# Editing a nanobody against a DUF493 domain-containing protein

The target is a DUF493 domain-containing protein from Gammaproteobacteria, and the binder is a nanobody. Both are numbered sequentially along the chains shown.

Target sequence: MCAQEKPIIKFPCDYPIKVIGDATPEFSEHVESVMNRQVGVRKYRKLSEKLSKNNTWVASTFIIKATSEEQVMTLSNCLKDDKCVKMVI

Starting nanobody sequence: QVQLVESGGGLVQPGGSLRLSCVASGFTDNGYSTNWFRQAPGKEREFVAGVTGDGSRKYYADSVKGRFTVSRDDAKNTVYLQMNSLKPEDTGVYYCKRPDDELGGPLWGQGTQVTVSS

The predicted pose of the binder on its target:
């Protein structure tokens, strides 16, 4: 079977999201602004952060207190809405 | 609203040290980066150093790596820039910057003068 399966998600829940982009202050400002505006400063935390082999990209993993699939989709779109962000998982 | 006030500038000889402070006042969440910029006469404002809102990452311009250190003390709502081994090329007005999502743009302090001269 080649199909990708998505888990059944019941909201509200703790939802992991990974944001990958440039290892620059502009990336950090953008991600903070989106997360603070869309989720709220006290409704998420950073679990981990990893730099690429050449320190040009960073991957930041957050856990958010998500209230709906729509919130998660909107958050992902807002995060992607800058060229400093390469991928949101 | 939030105000940023820089302090700690002054006149120093080459090789000397200064510590700048950026104090945020008002009702501000600590979830935002604070970045230091400087502007020499006749030049554009340039990035110097910064620290993320949670303190997990620090950034430095190549020209200051190994000489400058940025840090934050959230209890005092203050970000510091420790400047060591100062050179005449470090002369300029130093500004701190934070995002201000309520106003839709960045918040800048008024700046503090750093002069490195023999």

Every structure and every effect on binding described here was computed, the effects coming from a structure prediction model's scoring of the interface, and none was measured.

## Aspartate in place of Pro106

The first design puts aspartate in place of Pro106, in CDR3 of the nanobody. It ranks better than the starting design and becomes the baseline. Pro106 has no steady contact with the target. Asp106 lies close to the target's Glu29, a pairing of like charges that should be mildly unfavorable. Elsewhere, the binder's Asp54 loses its salt bridge with the target's Lys46, and Arg57 no longer packs against Glu49. None of these changes explains the gain, so its cause stays open.

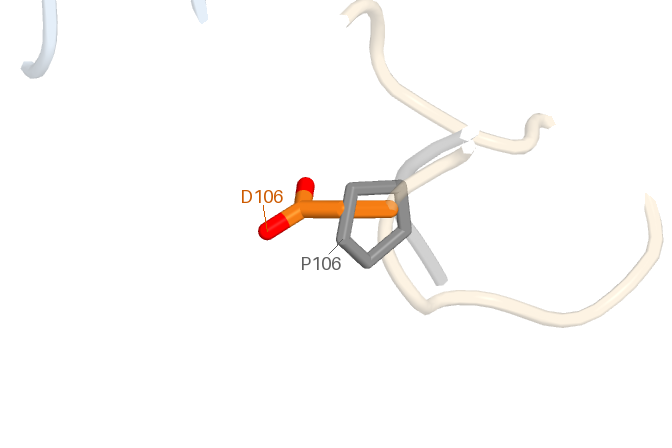
Aspartate in place of Pro106, with the old side chain in gray and the new one in orange; no target residue is close enough to be drawn. The close-ups each come from a single predicted structure, whose polar contacts are dashed; only those that persist from model to model count as bonds in the text.

## Glycine in place of Asp54, tryptophan in place of Pro99

This design combines glycine in place of Asp54, in CDR2, with tryptophan in place of Pro99, in CDR3. It is far inferior to the baseline by the score, and the baseline stays. Before the edits, Asp54 lies loosely near the target's Lys46 and Pro99 packs against Glu29. With both changed, the model settles on no binding arrangement it trusts. Glycine removes a negative charge near a lysine, and tryptophan adds a great deal of bulk beside Glu29. Either could plausibly hurt, but the pair cannot show which does.

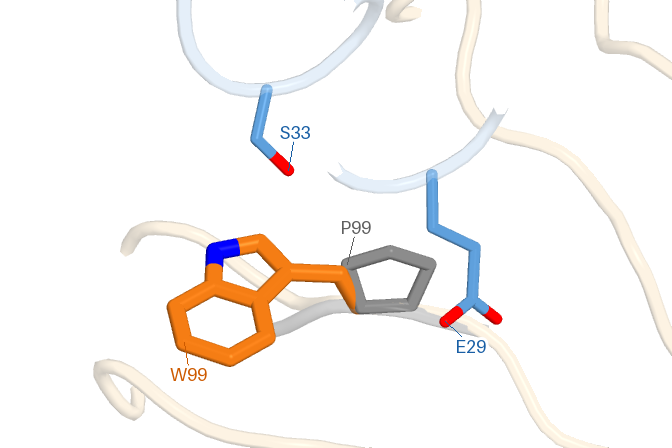
Tryptophan in place of Pro99, laid onto the earlier design's pose, with the target's Glu29 and Ser33.

## Glycine in place of Pro99

Here glycine alone replaces Pro99, and the design ranks far worse than the baseline, which is kept. Pro99 rests against the target's Glu29 through its side chain. Glycine has no side chain to do the same, and the predicted complex loses its definition. The likely reason is the missing contact surface, perhaps together with a looser CDR3 loop, since glycine is much more flexible than proline.

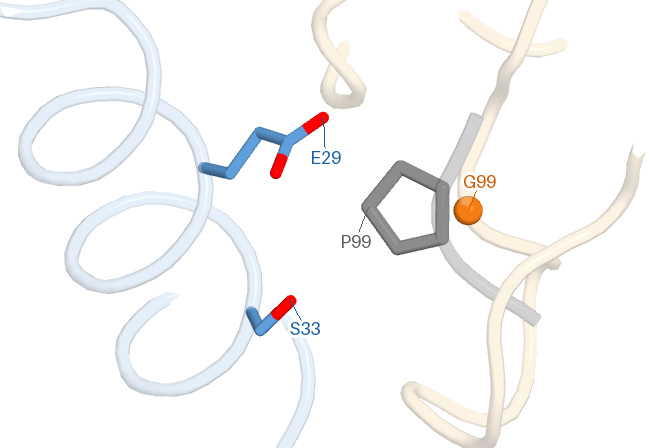
Glycine in place of Pro99, laid onto the earlier design's pose, with the target's Glu29 and Ser33.

## Asparagine in place of Gly53, arginine in place of Pro99

Two edits arrive together: asparagine in place of Gly53, in CDR2, and arginine in place of Pro99. The design outperforms the baseline in silico and replaces it. Gly53 makes a hydrogen bond to the target's Glu32 through its backbone. Asn53 keeps that bond, packs against Glu32 and adds a hydrogen bond to Tyr44. Arg99 sits only loosely near Glu29 and Ser33, where Pro99 had packed on Glu29. The new polar contacts at position 53 are a plausible source of the gain, and a positive charge near Glu29 may help too, but the shares of the two edits cannot be separated.

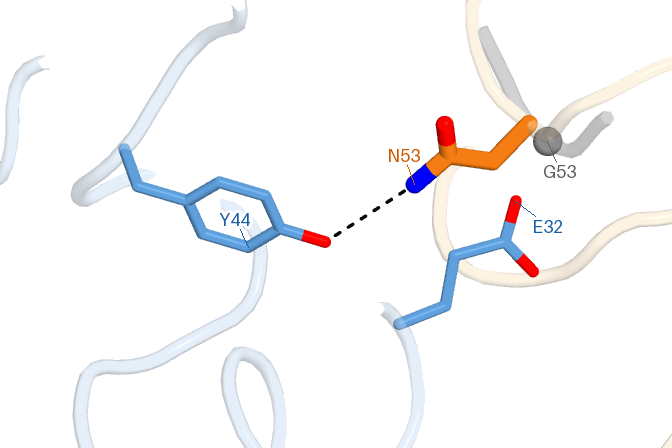
Asparagine in place of Gly53, with the target's Glu32 and Tyr44.

## Leucine in place of Tyr59

Leucine in place of Tyr59, in CDR2, leaves the design far inferior to the baseline by the score, so the baseline is unchanged. Tyr59 packs across the target's Ala23, Thr24, Pro25 and Ser28. Its side chain also hydrogen-bonds to Ser28 and to the backbone of Thr24. Leucine is greasy enough to pack but can form no side-chain hydrogen bond, and it lacks the flat aromatic ring. Losing those features probably accounts for the result, as the model no longer finds a dependable way to dock the nanobody.

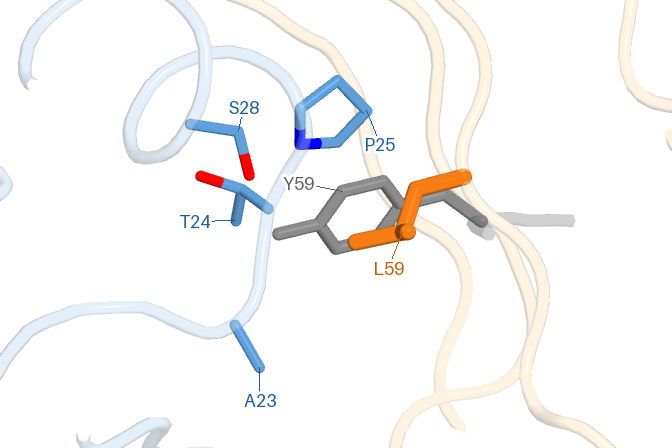
Leucine in place of Tyr59, with the target's Ala23, Thr24, Pro25 and Ser28.

## Tyrosine in place of Arg57

With tyrosine in place of Arg57, also in CDR2, the design ranks far worse, and the baseline holds. Arg57 packs against the target's Glu49 and Leu51 and forms a salt bridge with Glu49. Tyrosine could offer a ring to Leu51 but no positive charge to Glu49. That missing charge is the likeliest problem, although with no trustworthy pose for the variant, its actual contacts are unknown.

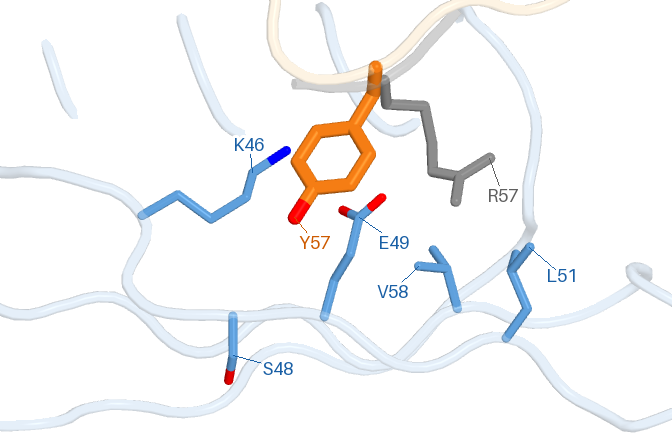
Tyrosine in place of Arg57, laid onto the earlier design's pose, with the target's Lys46, Ser48, Glu49, Leu51 and Val58.

## Arginine in place of Asn53

Arginine in place of Asn53 underperforms the baseline in silico, and the edit is dropped. On paper the contacts look richer. The backbone bond to the target's Glu32 remains, as do the packing on Glu32 and the hydrogen bond to Tyr44, while Arg53 adds packing on Tyr44 and a hydrogen bond to the backbone of Val41. The contacts therefore don't explain the loss. One possibility is that the longer side chain is costly to accommodate here.

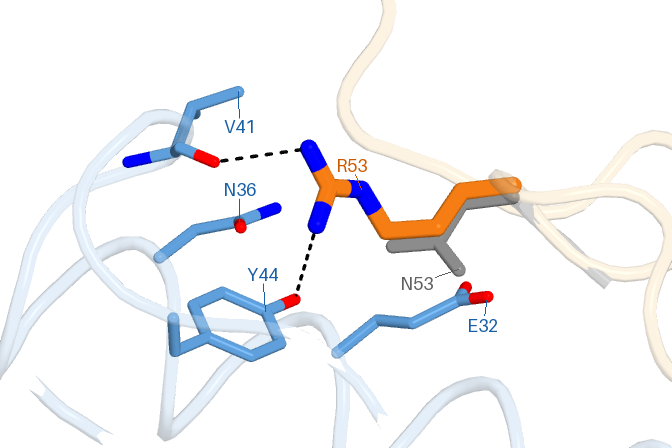
Arginine in place of Asn53, with the target's Glu32, Asn36, Val41 and Tyr44.

## Tyrosine in place of Arg99

Tyrosine in place of Arg99 makes a design that ranks far worse than the baseline, which stays in place. Arg99 only skims the target's Glu29 and Ser33, yet replacing it costs the model its confidence in the whole arrangement. Tyrosine is neutral and carries a bulky ring, so the loss of a positive charge beside Glu29 is a reasonable explanation, with the ring's shape a possible contributor.

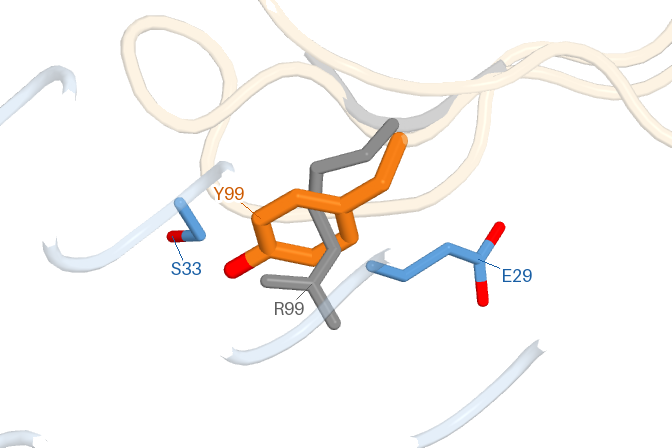
Tyrosine in place of Arg99, laid onto the earlier design's pose, with the target's Glu29 and Ser33.

## Lysine in place of Arg57

Lysine in place of Arg57 preserves the positive charge, but the design is still far inferior by the score and the baseline remains. Arg57 pairs with the target's Glu49 and packs on Glu49 and Leu51. In the variant the nanobody docks differently, and Lys57 forms a salt bridge with Glu29 instead. Charge alone thus seems insufficient at this position; arginine's larger, flatter charged group may be better suited to pairing and packing at once.

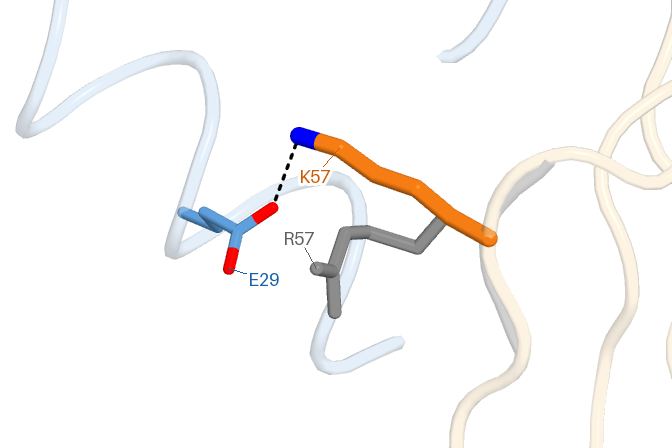
Lysine in place of Arg57, with the old binder laid onto the new pose and the target's Glu29.

## Asparagine in place of Gly31, proline in place of Asp101

This design pairs asparagine in place of Gly31, in CDR1, with proline in place of Asp101, in CDR3. It ranks about level with the baseline and is not adopted. Asn31 keeps the backbone hydrogen bond to the target's Asn36, adds side-chain hydrogen bonds to Asn36 and Tyr44, and packs on Val41. Pro101 loses Asp101's hydrogen bond and packing with Ser33. Elsewhere, Asp54 regains its salt bridge with Lys46 and Arg99 packs on Glu29, while Asn53 loses its bond to Tyr44. Gains and losses may cancel, though the combined design cannot prove it.

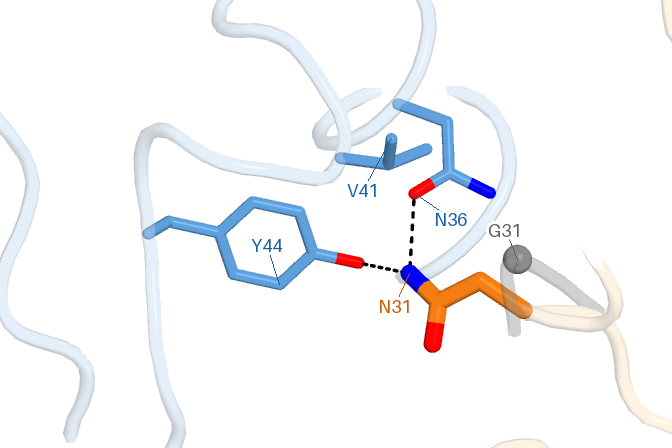
Asparagine in place of Gly31, with the target's Asn36, Val41 and Tyr44.

## Valine in place of Thr34

Valine in place of Thr34, in CDR1, is superior to the baseline by the score and becomes the new baseline. Neither residue has a steady contact with the target. The one recorded change lies elsewhere: the binder's Arg99 now packs against Glu29. An indirect effect is possible, but the contacts show no clear route from position 34 to the improvement.

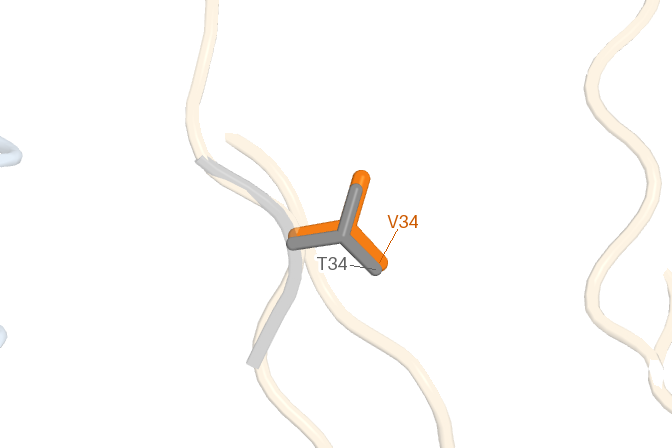
Valine in place of Thr34; no target residue is close enough to be drawn.

## Serine in place of Tyr32, serine in place of Asp54

Serine replaces both Tyr32, in CDR1, and Asp54, in CDR2. The design ranks far worse, leaving the baseline as it was. Tyr32 packs on the target's Glu32, Ser33 and Asn36, and Asp54 hovers near Lys46; neither serine makes a steady contact. The nanobody also shifts, losing Asn53's bond to Tyr44, Ser56's bond to Lys46 and Arg99's packing on Glu29. Losing the large tyrosine side chain probably matters, but the two edits are not separated.

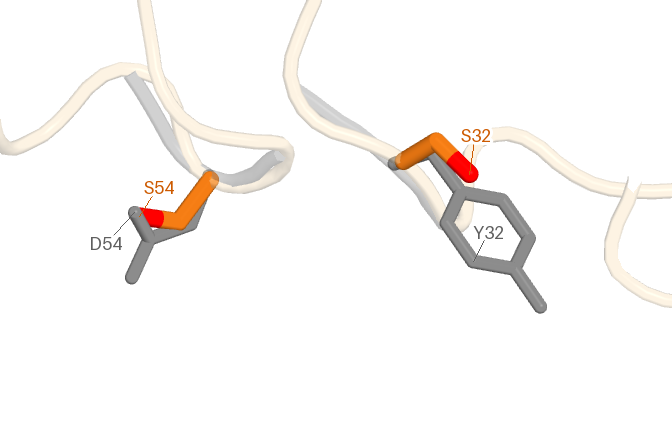
Serine in place of Tyr32 and of Asp54, with the old binder laid onto the new pose; no target residue is close enough to be drawn.

## Tyrosine in place of Lys97

Tyrosine in place of Lys97, in CDR3, underperforms the baseline by a large margin in silico, and the baseline is retained. Lys97 forms a salt bridge with the target's Glu29. Tyrosine cannot supply the positive charge, which likely explains why no reliable complex is predicted.

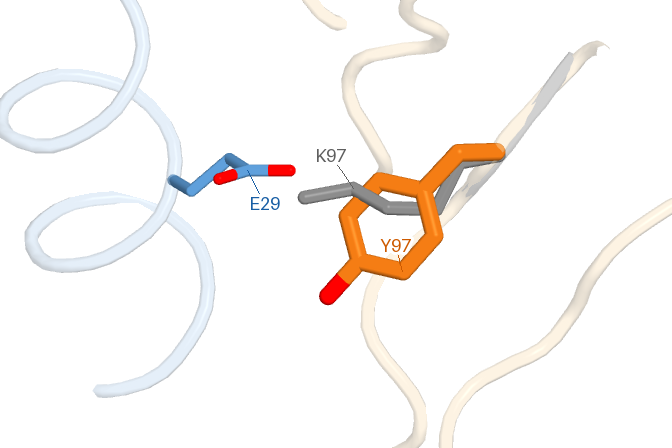
Tyrosine in place of Lys97, laid onto the earlier design's pose, with the target's Glu29.

## Phenylalanine in place of Ser33, threonine in place of Arg57

Phenylalanine in place of Ser33, in CDR1, comes with threonine in place of Arg57. The design ranks far worse and the baseline stands. The binder's Ser33 hydrogen-bonds to the target's Glu32 through both backbone and side chain, and Arg57 holds Glu49 and Leu51. Phenylalanine has no polar side-chain group for Glu32, and threonine has no charge for Glu49. Both losses plausibly contribute to the lack of a credible pose, in unknown proportion.

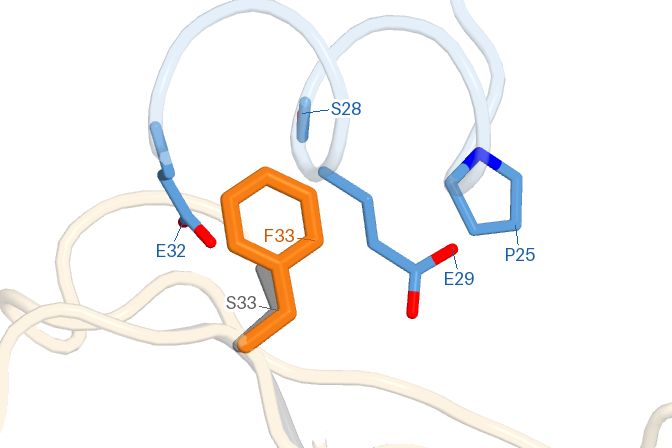
Phenylalanine in place of Ser33, laid onto the earlier design's pose, with the target's Pro25, Ser28, Glu29 and Glu32.

## Tyrosine in place of Asp54

With tyrosine in place of Asp54, the design is inferior to the baseline by the score and is set aside. Asp54 lies loosely near the target's Lys46, whereas Tyr54 merely grazes Val41. The binder's Asp101 gains a salt bridge with Arg37, but Tyr32 gives up its packing on Glu32 and Ser33. Removing a negative charge near Lys46 may be part of the cost.

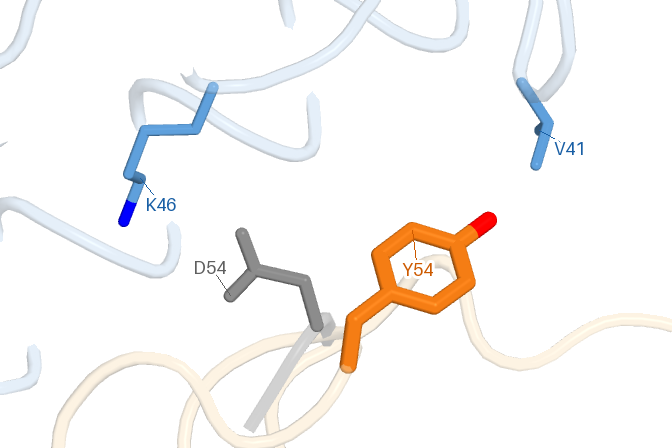
Tyrosine in place of Asp54, with the target's Val41 and Lys46.

## Tyrosine in place of Asp29

Tyrosine in place of Asp29, in CDR1, sends the design far below the baseline in rank, so the baseline does not change. Asp29 packs against the target's Val41. Tyrosine is much larger and uncharged, and the model has no firm placement for the resulting nanobody. Too much bulk at a close contact is a tentative explanation.

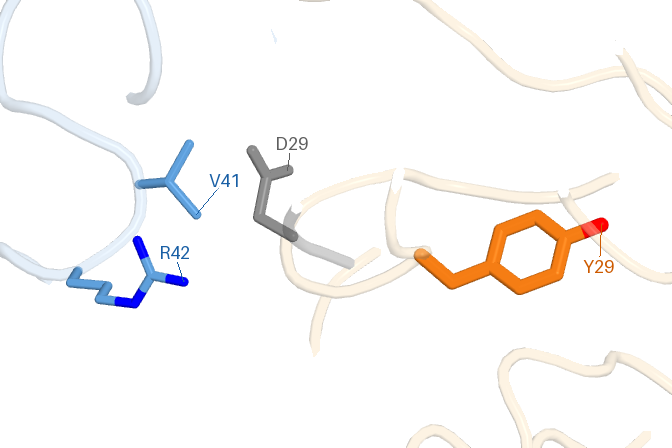
Tyrosine in place of Asp29, laid onto the earlier design's pose, with the target's Val41 and Arg42.

## Histidine in place of Arg99

Histidine in place of Arg99 is far inferior by the score, and arginine is kept. In the baseline, Arg99 packs on the target's Glu29. Histidine is shorter and mostly neutral at physiological pH, so it is a weaker partner for an acidic residue. That fits the loss of a dependable predicted pose.

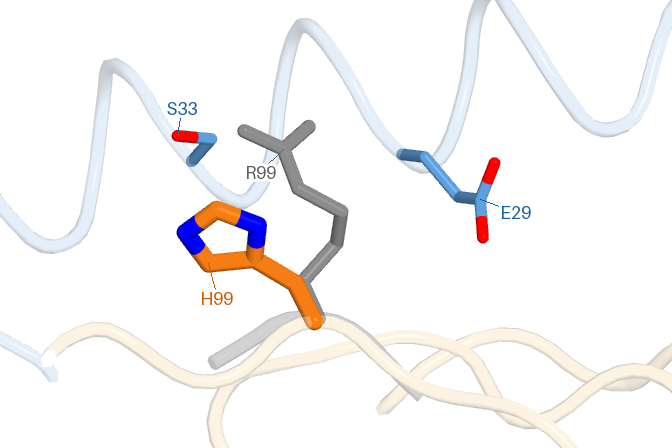
Histidine in place of Arg99, laid onto the earlier design's pose, with the target's Glu29 and Ser33.

## Isoleucine in place of Asn53

Isoleucine in place of Asn53 ranks far worse than the baseline, which again stays. Ile53 retains the backbone hydrogen bond to the target's Glu32 and still packs on it, but the side-chain bond to Tyr44 disappears. Asp101 gains a salt bridge with Arg37, while Arg99 loses its packing on Glu29. The greasy side chain's inability to hydrogen-bond is a likely contributor.

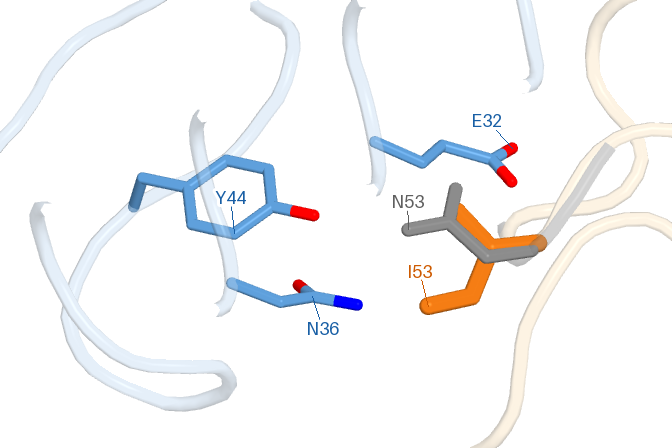
Isoleucine in place of Asn53, with the target's Glu32, Asn36 and Tyr44.

## The best design

The best design is the baseline set by valine at position 34. It carries four edits: aspartate in place of Pro106, asparagine in place of Gly53, arginine in place of Pro99 and valine in place of Thr34. It ranks far better than the starting design, and its interface is predicted with confidence.

Final nanobody sequence: QVQLVESGGGLVQPGGSLRLSCVASGFTDNGYSVNWFRQAPGKEREFVAGVTNDGSRKYYADSVKGRFTVSRDDAKNTVYLQMNSLKPEDTGVYYCKRRDDELGGDLWGQGTQVTVSS

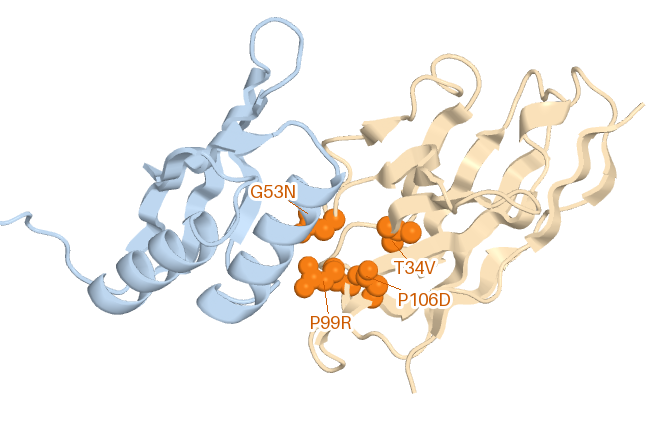
The whole final complex, with the target in pale blue, the binder in pale orange and the side chains that differ from the start as orange spheres.

## What this target wants from a binder

The predictions favor a binder that meets the target's acidic residues with well-placed positive charge. Arginine at position 57 suits Glu49 and Leu51; tyrosine and lysine both fail there, as does threonine in a paired design. Lysine at 97 pairs with Glu29, and tyrosine is a poor substitute. At position 99, arginine is favored beside Glu29. Proline is tolerated in earlier designs, whereas glycine, tyrosine and histidine fare far worse, as does tryptophan in a paired design.

Polar and aromatic contacts matter as well. Position 59 wants tyrosine, which packs and hydrogen-bonds around Thr24, Pro25 and Ser28; leucine is not enough. Position 53 favors a compact polar side chain such as asparagine over longer arginine or greasy isoleucine. Ser33 and Tyr32 look worth keeping for their contacts around Glu32, though each was changed only alongside another residue.

Aspartate is the safer choice at 29, near Val41, and at 54, near Lys46, with tyrosine disfavored at both. Asparagine at 31 with proline at 101 is roughly neutral as a pair, so neither position can be judged alone. Aspartate at 106 and valine at 34 are favored for reasons the contacts don't reveal, and they are better treated as observations about this nanobody than as general rules.